# Mutating a minibinder against a subtilisin inhibitor domain

The starting design is a 73-residue minibinder that rests its fourth strand and its helix against a subtilisin inhibitor domain-containing protein from Nocardiopsaceae.

Target sequence: MRRTRSLLRPVLVAASAGLLLVAPGAHPVRAPASALHLSVAERGEEELTEATLTCAPAGGSHPRAAAACETLRQVHGRFGDLPTTGDPCTMEYRPTVGEVTGHWLGEPVRFRHTYENPCLAARESGGVLALAPRPDGPT

Starting binder: MKLLIKRYYKDKKGNLKLLEVYEFDGYAYAYIYEVDKNGKLKFITASKLIKSEIPDYLKFLERQGYKLIKDEQ

Predicted starting complex, target first:
């Protein structure tokens, strides 16, 4: 009787696959190839602006995940090589720390840089550190 | 308010800019104006600085393409 209890422990089957055997094409079959945690923080602000970014497939809470993934792909995940893009910034000095942790294609990522303002954090990271929500929201 | 820095710059486009940095209430306040042909000032932006940030702020202007023309301090 105790060994039949252990056979009923494949909760993994009932939790994930039991219902899903009915719809085999609906399952996400793999983890994303890259997963990153991104943050920006201004000097004197109590709160970070944070996002998650996954790539292959693109996802997470990043407001422009697909574009961010394409930009990172072009520089092989090297945050130090990200291009400068977008419109010119104001000349207001508002030191902004960008931080990234996680993995790119299985390799650890650790990046930290201080930009001269939030606009420059977004612009000089090719939009990858543009973490503020869009004015009209994501939808 | 005590004036700390007064400088004229040319930006990347060749426009004449005036920087004034004032000390007030333990902070440094940096004001940028555009200066027209008649010497009239148009406000561009202000920055609130910790005083120890002043050197990095001046480097920021240079990195953004401001070229120093005249330093009156």
């Amino acid at each position: 009787m105790r060994r039949t209890r252990s056979l009923l422990r494949p909760v993994l089957v009932a939790a994930s696959a039991g219902l899903l055997l009915v719809a085999p094409g609906a399952h996400p079959v793999r983890a994303p190839a890259s997963a990153l945690h991104l943050s920006v923080a201004e000097r004197g602000e109590e709160e970070l602006t944070e996002a998650t970014l996954t790539c292959a497939p693109a996802g997470g809470s990043h407001p422009r995940a697909a574009a961010a993934c394409e930009t990172l792909r072009q520089v092989h995940g090297r945050f130090g090589d990200l291009p400068t893009t977008g419109d010119p910034c104001t000349m207001e000095y508002r030191p902004t720390v960008g931080e990234v942790t996680g993995h790119w294609l299985g390799e650890p990522v650790r990046f930290r840089h201080t930009y001269e303002n939030p606009c420059l954090a977004a612009r000089e990271s090719g939009g990858v550190l543009a973490l503020a929500p869009r004015p009209d929201g994501p939808t | 308010m005590k004036l700390l820095i007064k400088r004229y710059y040319k930006d990347k486009k060749g426009n004449l800019k005036l920087l004034e940095v004032y000390e007030f209430d333990g902070y440094a306040y940096a004001y940028i104006y555009e200066v027209d042909k008649n010497g009239k000032l148009k406000f561009i932006t202000a920055s609130k600085l910790i005083k120890s940030e002043i050197p990095d702020y001046l480097k920021f202007l240079e990195r953004q393409g401001y070229k120093l023309i005249k330093d009156e301090q």

The binder's Ser47, Leu49, Glu53, Tyr57 and Phe60 surround the target's loop residue Tyr93, while Thr45, Phe60, Gln64 and Tyr66 meet the target's Met91. Salt bridges join the binder's Glu53 to Arg43, and its Arg63 to Glu116 and Glu124.

All structures and binding changes here are computed, and none has been checked by experiment. Each design is compared with the working design, the best so far. Mutated residues belong to the binder, and the partners they touch belong to the target.

## Design 1: Ser47→Lys + Glu53→Trp

Ser47 touches Tyr93 and hydrogen-bonds to its backbone. Glu53 lies against Tyr93 and pairs with Arg43. What do larger side chains do here?

Prediction: The modelled interaction gets much weaker, and the binder has no reliable placement. Tryptophan cannot form the salt bridge, and lysine is probably too long to reproduce serine's hydrogen bond.

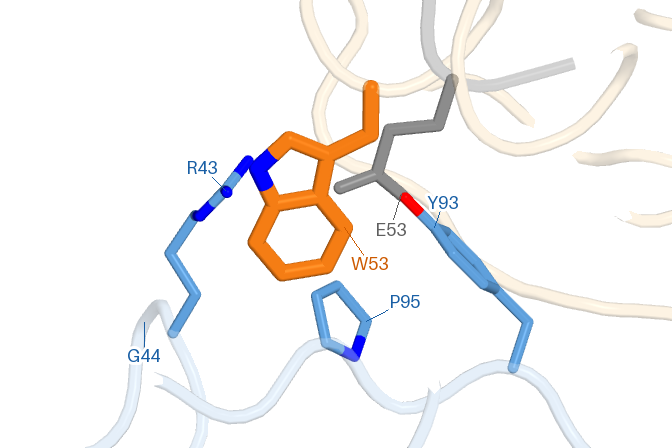
Glu53→Trp near Arg43, Tyr93 and Pro95, with the old side chain gray, the new one orange and target residues blue. In every panel, a dashed line is a polar contact in that particular model; the discussion ignores those that don't recur across predictions.

## Design 2: Ala30→Gly + Gln73→Asn

Neither Ala30, in the third strand, nor the terminal Gln73 keeps contact with the target. Does shortening them matter?

Prediction: The pair is predicted to be neutral. Both replacements also stay clear of the interface, which likely explains why. The starting design is kept.

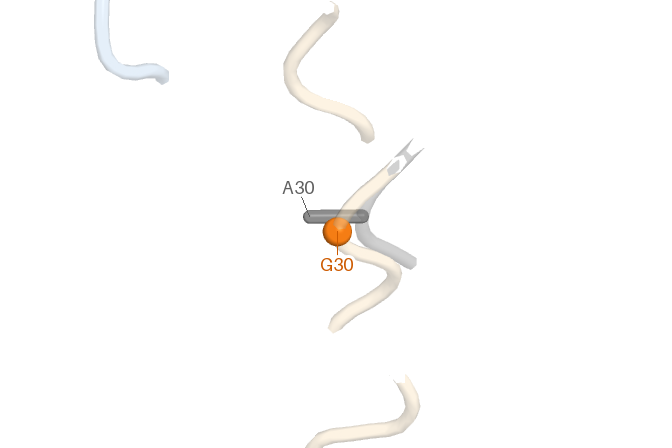
Ala30→Gly, with no target residue near enough to draw.

## Design 3: Phe60→Met + Arg63→Leu

On the helix, Phe60 contacts Met91, Glu92, Tyr93, Glu116 and Leu120, while Arg63 pairs with Glu116 and Glu124. How do methionine and leucine compare?

Prediction: This design badly underperforms in silico, and its position is uncertain. Losing a broad ring and a charge suited to the target's glutamates could each contribute.

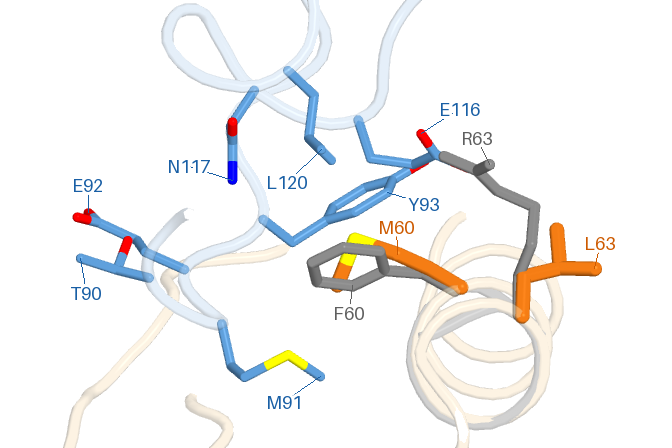
Phe60→Met + Arg63→Leu, overlaid on the earlier pose, near Met91, Tyr93, Glu116 and Leu120.

## Design 4: Leu49→Phe + Gln73→Asn

Leu49, in the fourth strand, leans on Tyr93, and Gln73 has no lasting partner. What follows from an aromatic ring at 49 and a shorter final residue?

Prediction: The design comes out ahead in the prediction and becomes the working design. Phe49 still meets Tyr93, and Asn73 stays free. Lys48 loses a backbone hydrogen bond to Arg43, and Glu53 keeps its salt bridge but no longer nestles against Arg43 or Tyr93. A larger surface against Tyr93 may compensate, though the contacts do not establish this.

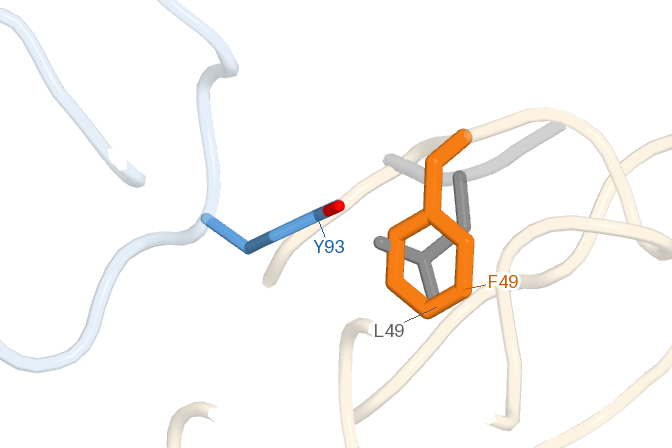
Leu49→Phe beside Tyr93.

## Design 5: Ser47→Lys + Phe49→Tyr

Both residues touch Tyr93, and Ser47 also bonds to its backbone. What happens with a charge at 47 and a hydroxyl on the ring at 49?

Prediction: Binding is predicted to weaken sharply, with no dependable arrangement of the complex. Lys47, shared with design 1, is a plausible cause, but Tyr49 may contribute.

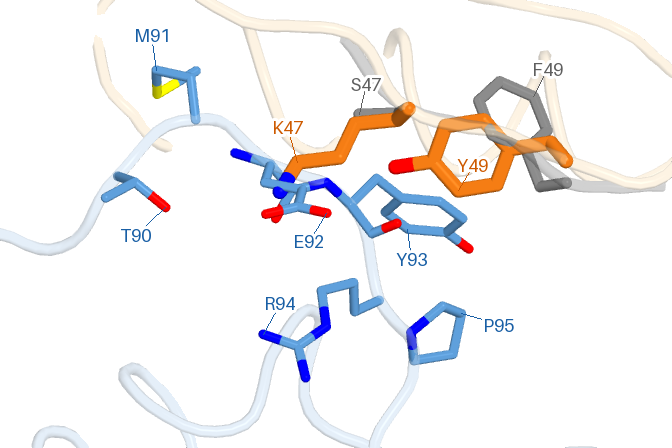
Ser47→Lys + Phe49→Tyr, overlaid on the earlier pose, near Met91, Glu92, Tyr93 and Arg94.

## Design 6: Phe49→Leu + Glu62→Lys

Phe49 rests on Tyr93, while Glu62, on the helix, has no steady partner. What comes of restoring leucine and reversing that charge?

Prediction: The design comes out behind in the prediction. Leu49 touches Tyr93, Glu53 regains its contact with that ring, and Lys62 stays off the target. These contacts do not explain the decline.

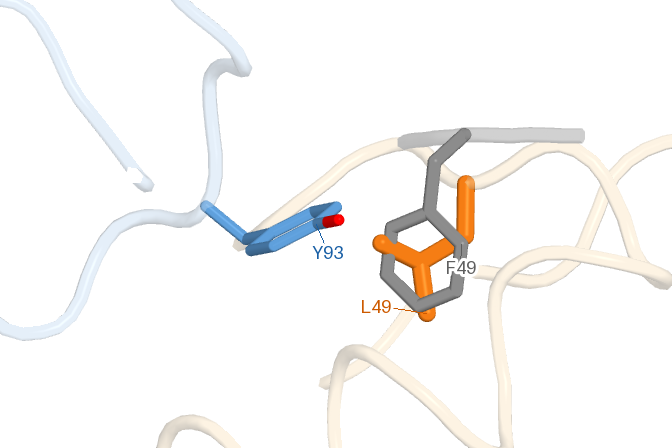
Phe49→Leu beside Tyr93.

## Design 7: Tyr57→Asn + Phe60→Val

Tyr57 meets Tyr93, and Phe60 spans the patch from Met91 to Leu120. How does the helix fare with smaller side chains?

Prediction: The mutations are predicted to be strongly deleterious, and the binder's location becomes unclear. Removing both rings probably strips away much of the surface covering Tyr93.

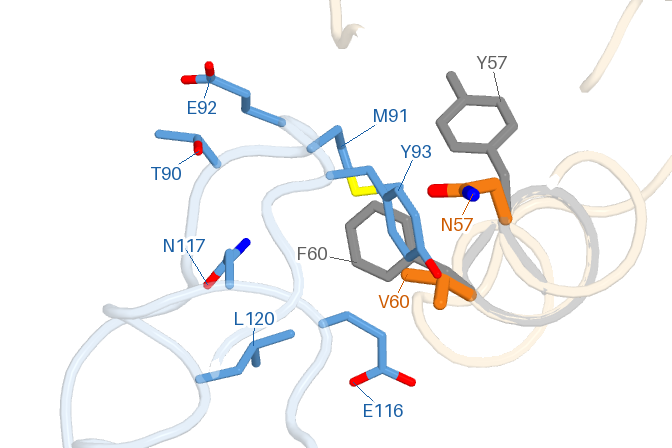
Tyr57→Asn + Phe60→Val, overlaid on the earlier pose, near Met91, Tyr93 and Leu120.

## Design 8: Ala46→Lys + Phe49→Leu

Ala46, in the fourth strand, only grazes Glu92, and Phe49 contacts Tyr93. What is the effect of lysine at 46 with leucine at 49?

Prediction: This design outperforms in silico by a wide margin and becomes the working design, carrying Lys46, Leu49 and Asn73. Leu49 touches Tyr93, and Glu53 returns to that ring. Both also happen in design 6, which points toward Lys46, although Lys62 clouds the comparison. Lys46 still only grazes Glu92, so attraction between their opposite charges is a possible reason, but no salt bridge appears.

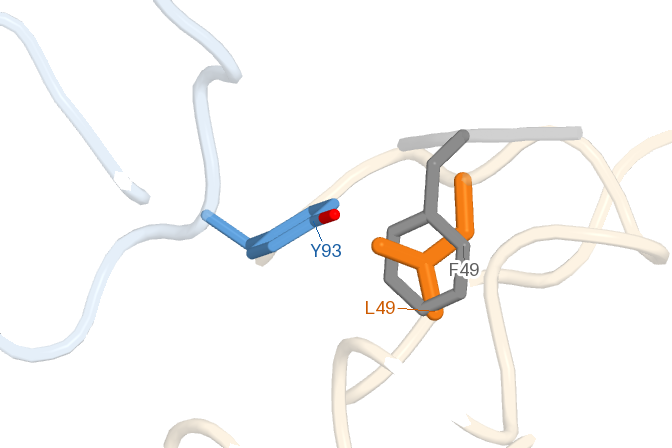
The Phe49→Leu mutation next to Tyr93.

## Design 9: Ser47→Asp + Gln64→Asn

Ser47 bonds to the Tyr93 backbone, and Gln64 now touches both Met91 and Leu120. How do these polar substitutions fare?

Prediction: The modelled interaction is far weaker, with no settled pose. Aspartate cannot donate a hydrogen bond as serine can, and asparagine may fall short of glutamine's partners.

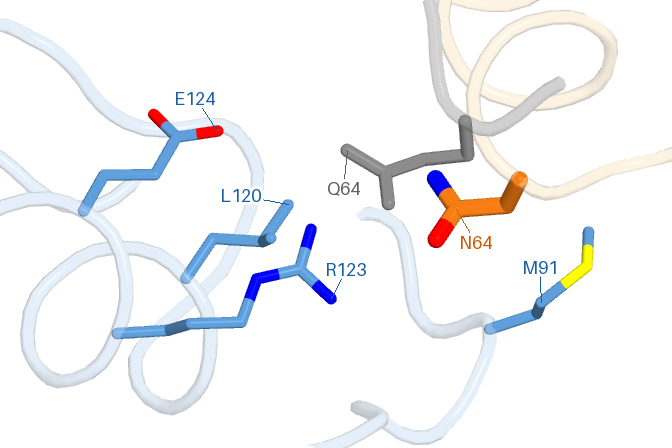
Gln64→Asn near Met91, Leu120, Arg123 and Glu124.

## Design 10: Ser47→Gly + Tyr57→Phe

Ser47 and Tyr57 both contact Tyr93, the serine also through its hydrogen bond. What happens when each loses its hydroxyl?

Prediction: The design falls far behind in the prediction and cannot be placed with confidence. Glycine adds no bulk, so crowding alone seems unlikely to explain the Ser47 results. The missing hydroxyls or a more flexible strand may be responsible.

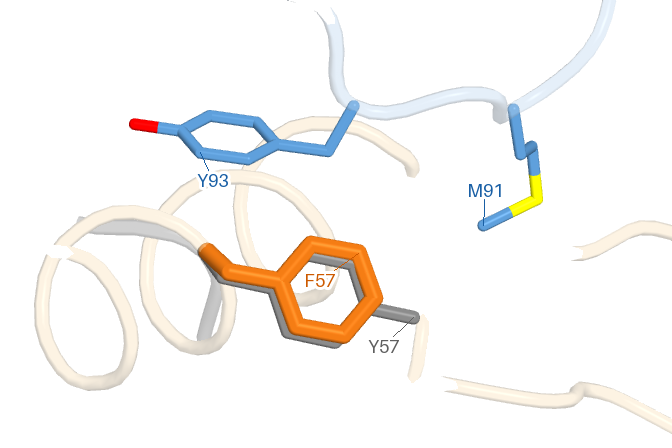
Tyr57→Phe near Met91 and Tyr93.

## Design 11: Lys48→Asp + Leu61→Trp

Lys48 now just brushes Arg43 and Tyr93, while Leu61 lies against Met91. What do an acid and a large ring do at these positions?

Prediction: They are predicted to weaken binding greatly. Asp48 remains peripheral and Trp61 touches Met91, but Thr45 loses Met91, Ser47 no longer presses against Tyr93, and Phe60 loses Glu92. The bulky tryptophan may be nudging the target loop away.

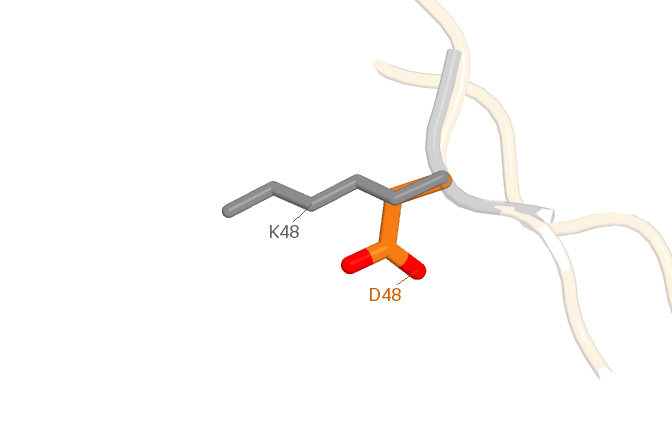
Lys48→Asp, with no target residue close enough to show.

## Design 12: Phe60→His + Tyr66→Arg

Phe60 covers the middle of the site, and Tyr66, in the loop after the helix, contacts Met91. How do more polar residues compare?

Prediction: The pair is predicted to be highly deleterious, leaving the binding geometry unresolved. Both mutations probably make the surroundings of the nonpolar Met91 less hospitable.

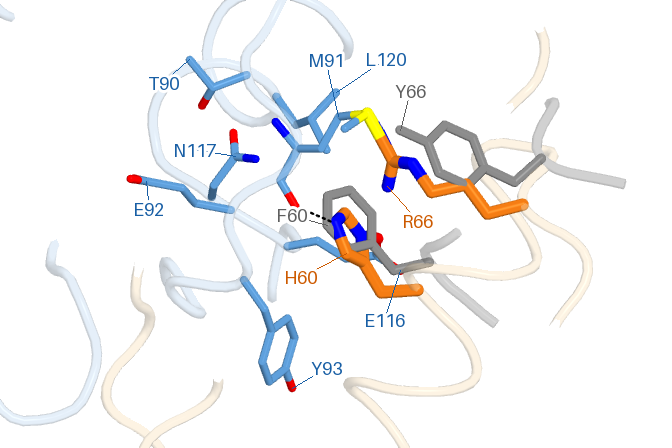
Phe60→His + Tyr66→Arg near Met91, Tyr93, Glu116 and Leu120.

## Design 13: Glu53→Leu + Gln64→Leu

Glu53 pairs with Arg43 and touches Tyr93, while Gln64 meets Met91 and Leu120. What does leucine do at both positions?

Prediction: The design underperforms severely in silico, and no trustworthy pose emerges. Leucine might suit the nonpolar neighbors of position 64, but at 53 it offers Arg43 no opposite charge.

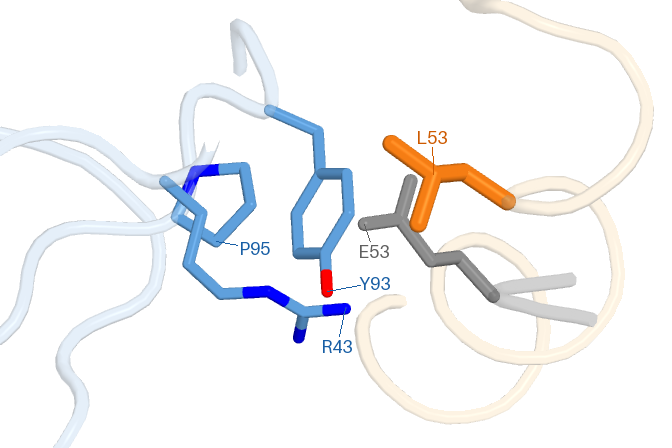
Glu53→Leu near Arg43, Tyr93 and Pro95.

## Design 14: Lys48→Leu + Phe60→Leu

Lys48 skims Arg43 and Tyr93, whereas Phe60 sits among Met91, Tyr93 and Leu120. How does this pair of leucines fare?

Prediction: The modelled interaction gets much weaker, and the binder's placement is doubtful. Leucine keeps position 60 hydrophobic but may lack the ring's flat shape and reach. An effect from position 48 cannot be excluded.

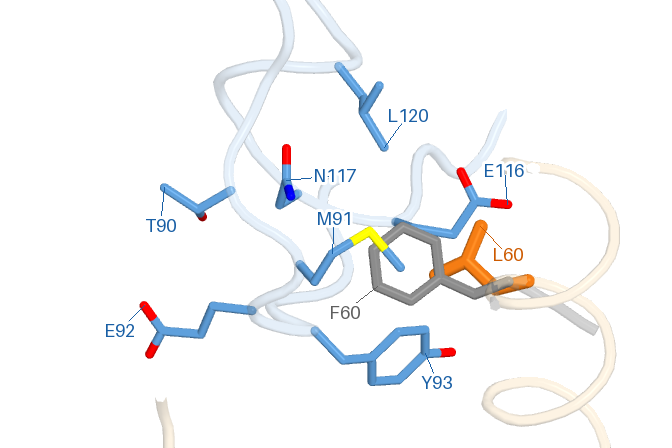
Phe60→Leu, overlaid on the earlier pose, near Met91, Tyr93 and Leu120.

## Design 15: Glu53→Met + Tyr66→His

Glu53 engages Arg43 and Tyr93, and Tyr66 borders Met91. What follows from an uncharged chain at 53 and a smaller ring at 66?

Prediction: It comes out far behind in the prediction, without a well-defined complex. Methionine approximates glutamate's length but lacks its charge, and histidine probably covers Met91 less well.

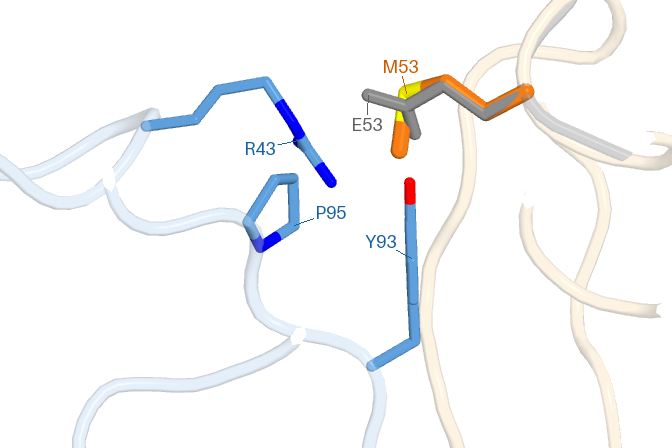
Glu53→Met, overlaid on the earlier pose, near Arg43, Tyr93 and Pro95.

## Design 16: Ser47→Ile + Tyr57→Asp

Ser47 meets the backbone of Tyr93, and Tyr57 lies against the same residue. What if the first becomes nonpolar and the second acidic?

Prediction: A large loss of binding is predicted, with no convincing pose. Isoleucine has no side-chain hydrogen bond to offer, and aspartate likely makes a poor neighbor for an aromatic ring.

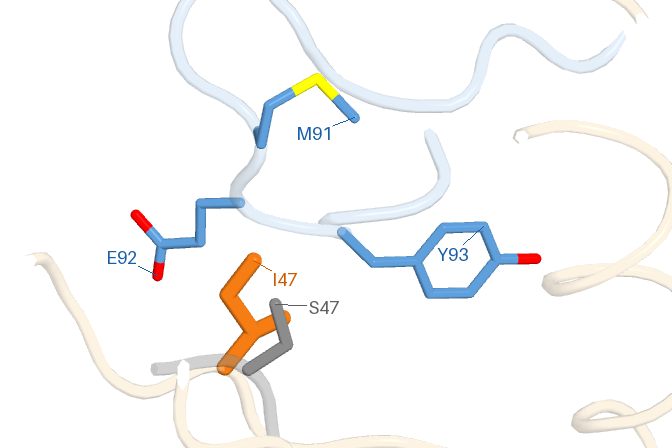
Ser47→Ile, overlaid on the earlier pose, near Met91, Glu92 and Tyr93.

## Design 17: Thr45→Met + Lys46→Asn

Thr45 touches Met91, and Lys46 lies at the fringe of Glu92. How does the strand respond to methionine and asparagine?

Prediction: These mutations are predicted to be very deleterious, and the binder's orientation is uncertain. Methionine may crowd Met91, while asparagine removes the positive charge near Glu92. Their effects cannot be separated.

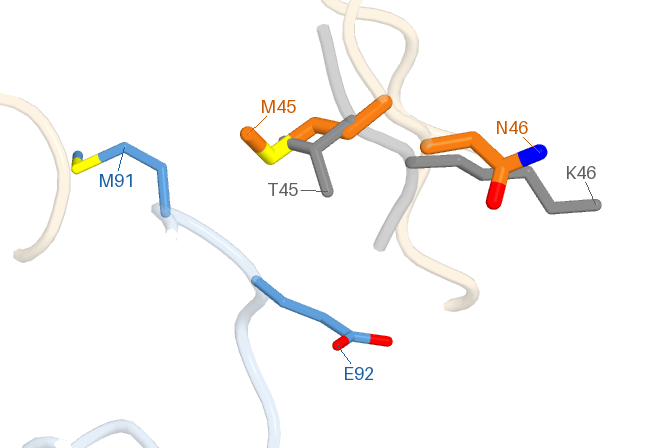
Thr45→Met + Lys46→Asn near Met91 and Glu92.

## Design 18: Glu53→Leu + Asp56→Glu

Glu53 contacts Arg43 and Tyr93, and Asp56 only brushes Tyr93. What happens when one acid is removed and the other lengthened?

Prediction: The modelled interaction weakens substantially. Leu53 has no stable contact with the target, and Glu56 remains marginal. The loss of Glu53's salt bridge and close fit is the likelier cause.

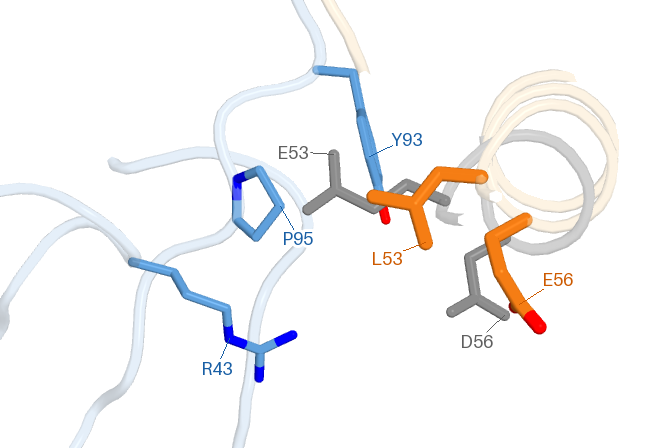
Glu53→Leu + Asp56→Glu near Arg43, Tyr93 and Pro95.

## Design 19: Glu53→Asp + Phe60→Trp

Glu53 pairs with Arg43 beside Tyr93, and Phe60 reaches from the Met91 loop to Leu120. How do a shorter acid and a larger aromatic compare?

Prediction: The design strongly underperforms in silico. Asp53 keeps the salt bridge and touches Tyr93, and Trp60 meets the same partners as phenylalanine. However, Arg63 loses Glu124 and Gln64 loses Leu120, suggesting that the changed side-chain sizes shift that end of the helix.

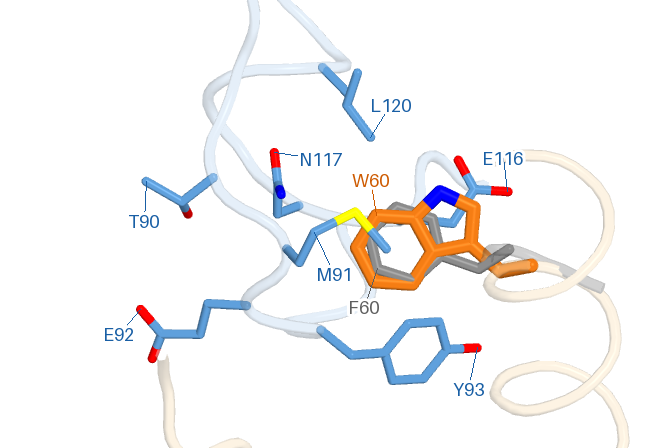
Phe60→Trp near Met91, Tyr93, Glu116 and Leu120.

## The final design

Design 8 is the best overall. It differs from the start by Ala46→Lys + Gln73→Asn, is predicted to bind much more strongly, and has a confidently modelled interface.

Final binder: MKLLIKRYYKDKKGNLKLLEVYEFDGYAYAYIYEVDKNGKLKFITKSKLIKSEIPDYLKFLERQGYKLIKDEN

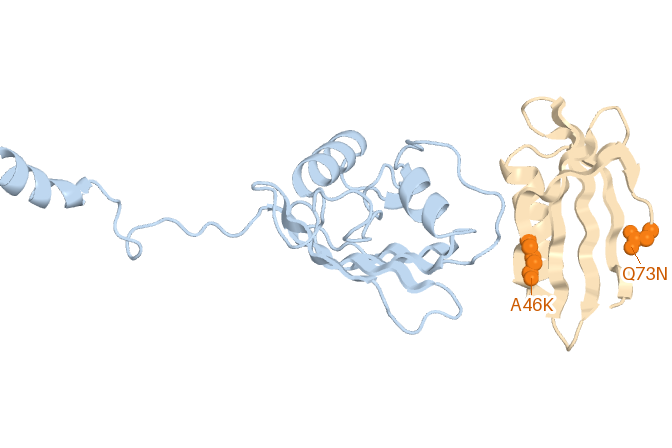
The final complex, with the target pale blue, the binder pale orange and the side chains that differ from the start as orange spheres.

## What this target wants from a binder

The predictions favor a close fit around the target's Met91 and Tyr93, flanked by complementary charges. Because mutations come in pairs, preferences at single positions are inferences.

Around Tyr93, they favor a small hydrogen-bonding serine at binder position 47, tyrosine at 57, and a hydrophobic residue at 49, where leucine and phenylalanine both fit. Phe60 links that patch to Met91 and Leu120, and every design that replaces it, even with another ring, fares far worse. Thr45, Leu61, Gln64 and Tyr66 complete the cover over Met91.

At the edges, the predictions favor the binder's Glu53 facing Arg43, its Arg63 facing Glu116 and Glu124, and probably Lys46 near Glu92. They argue against replacing Ser47, removing those charges, stripping the aromatic rings, or adding bulk or charge against Met91.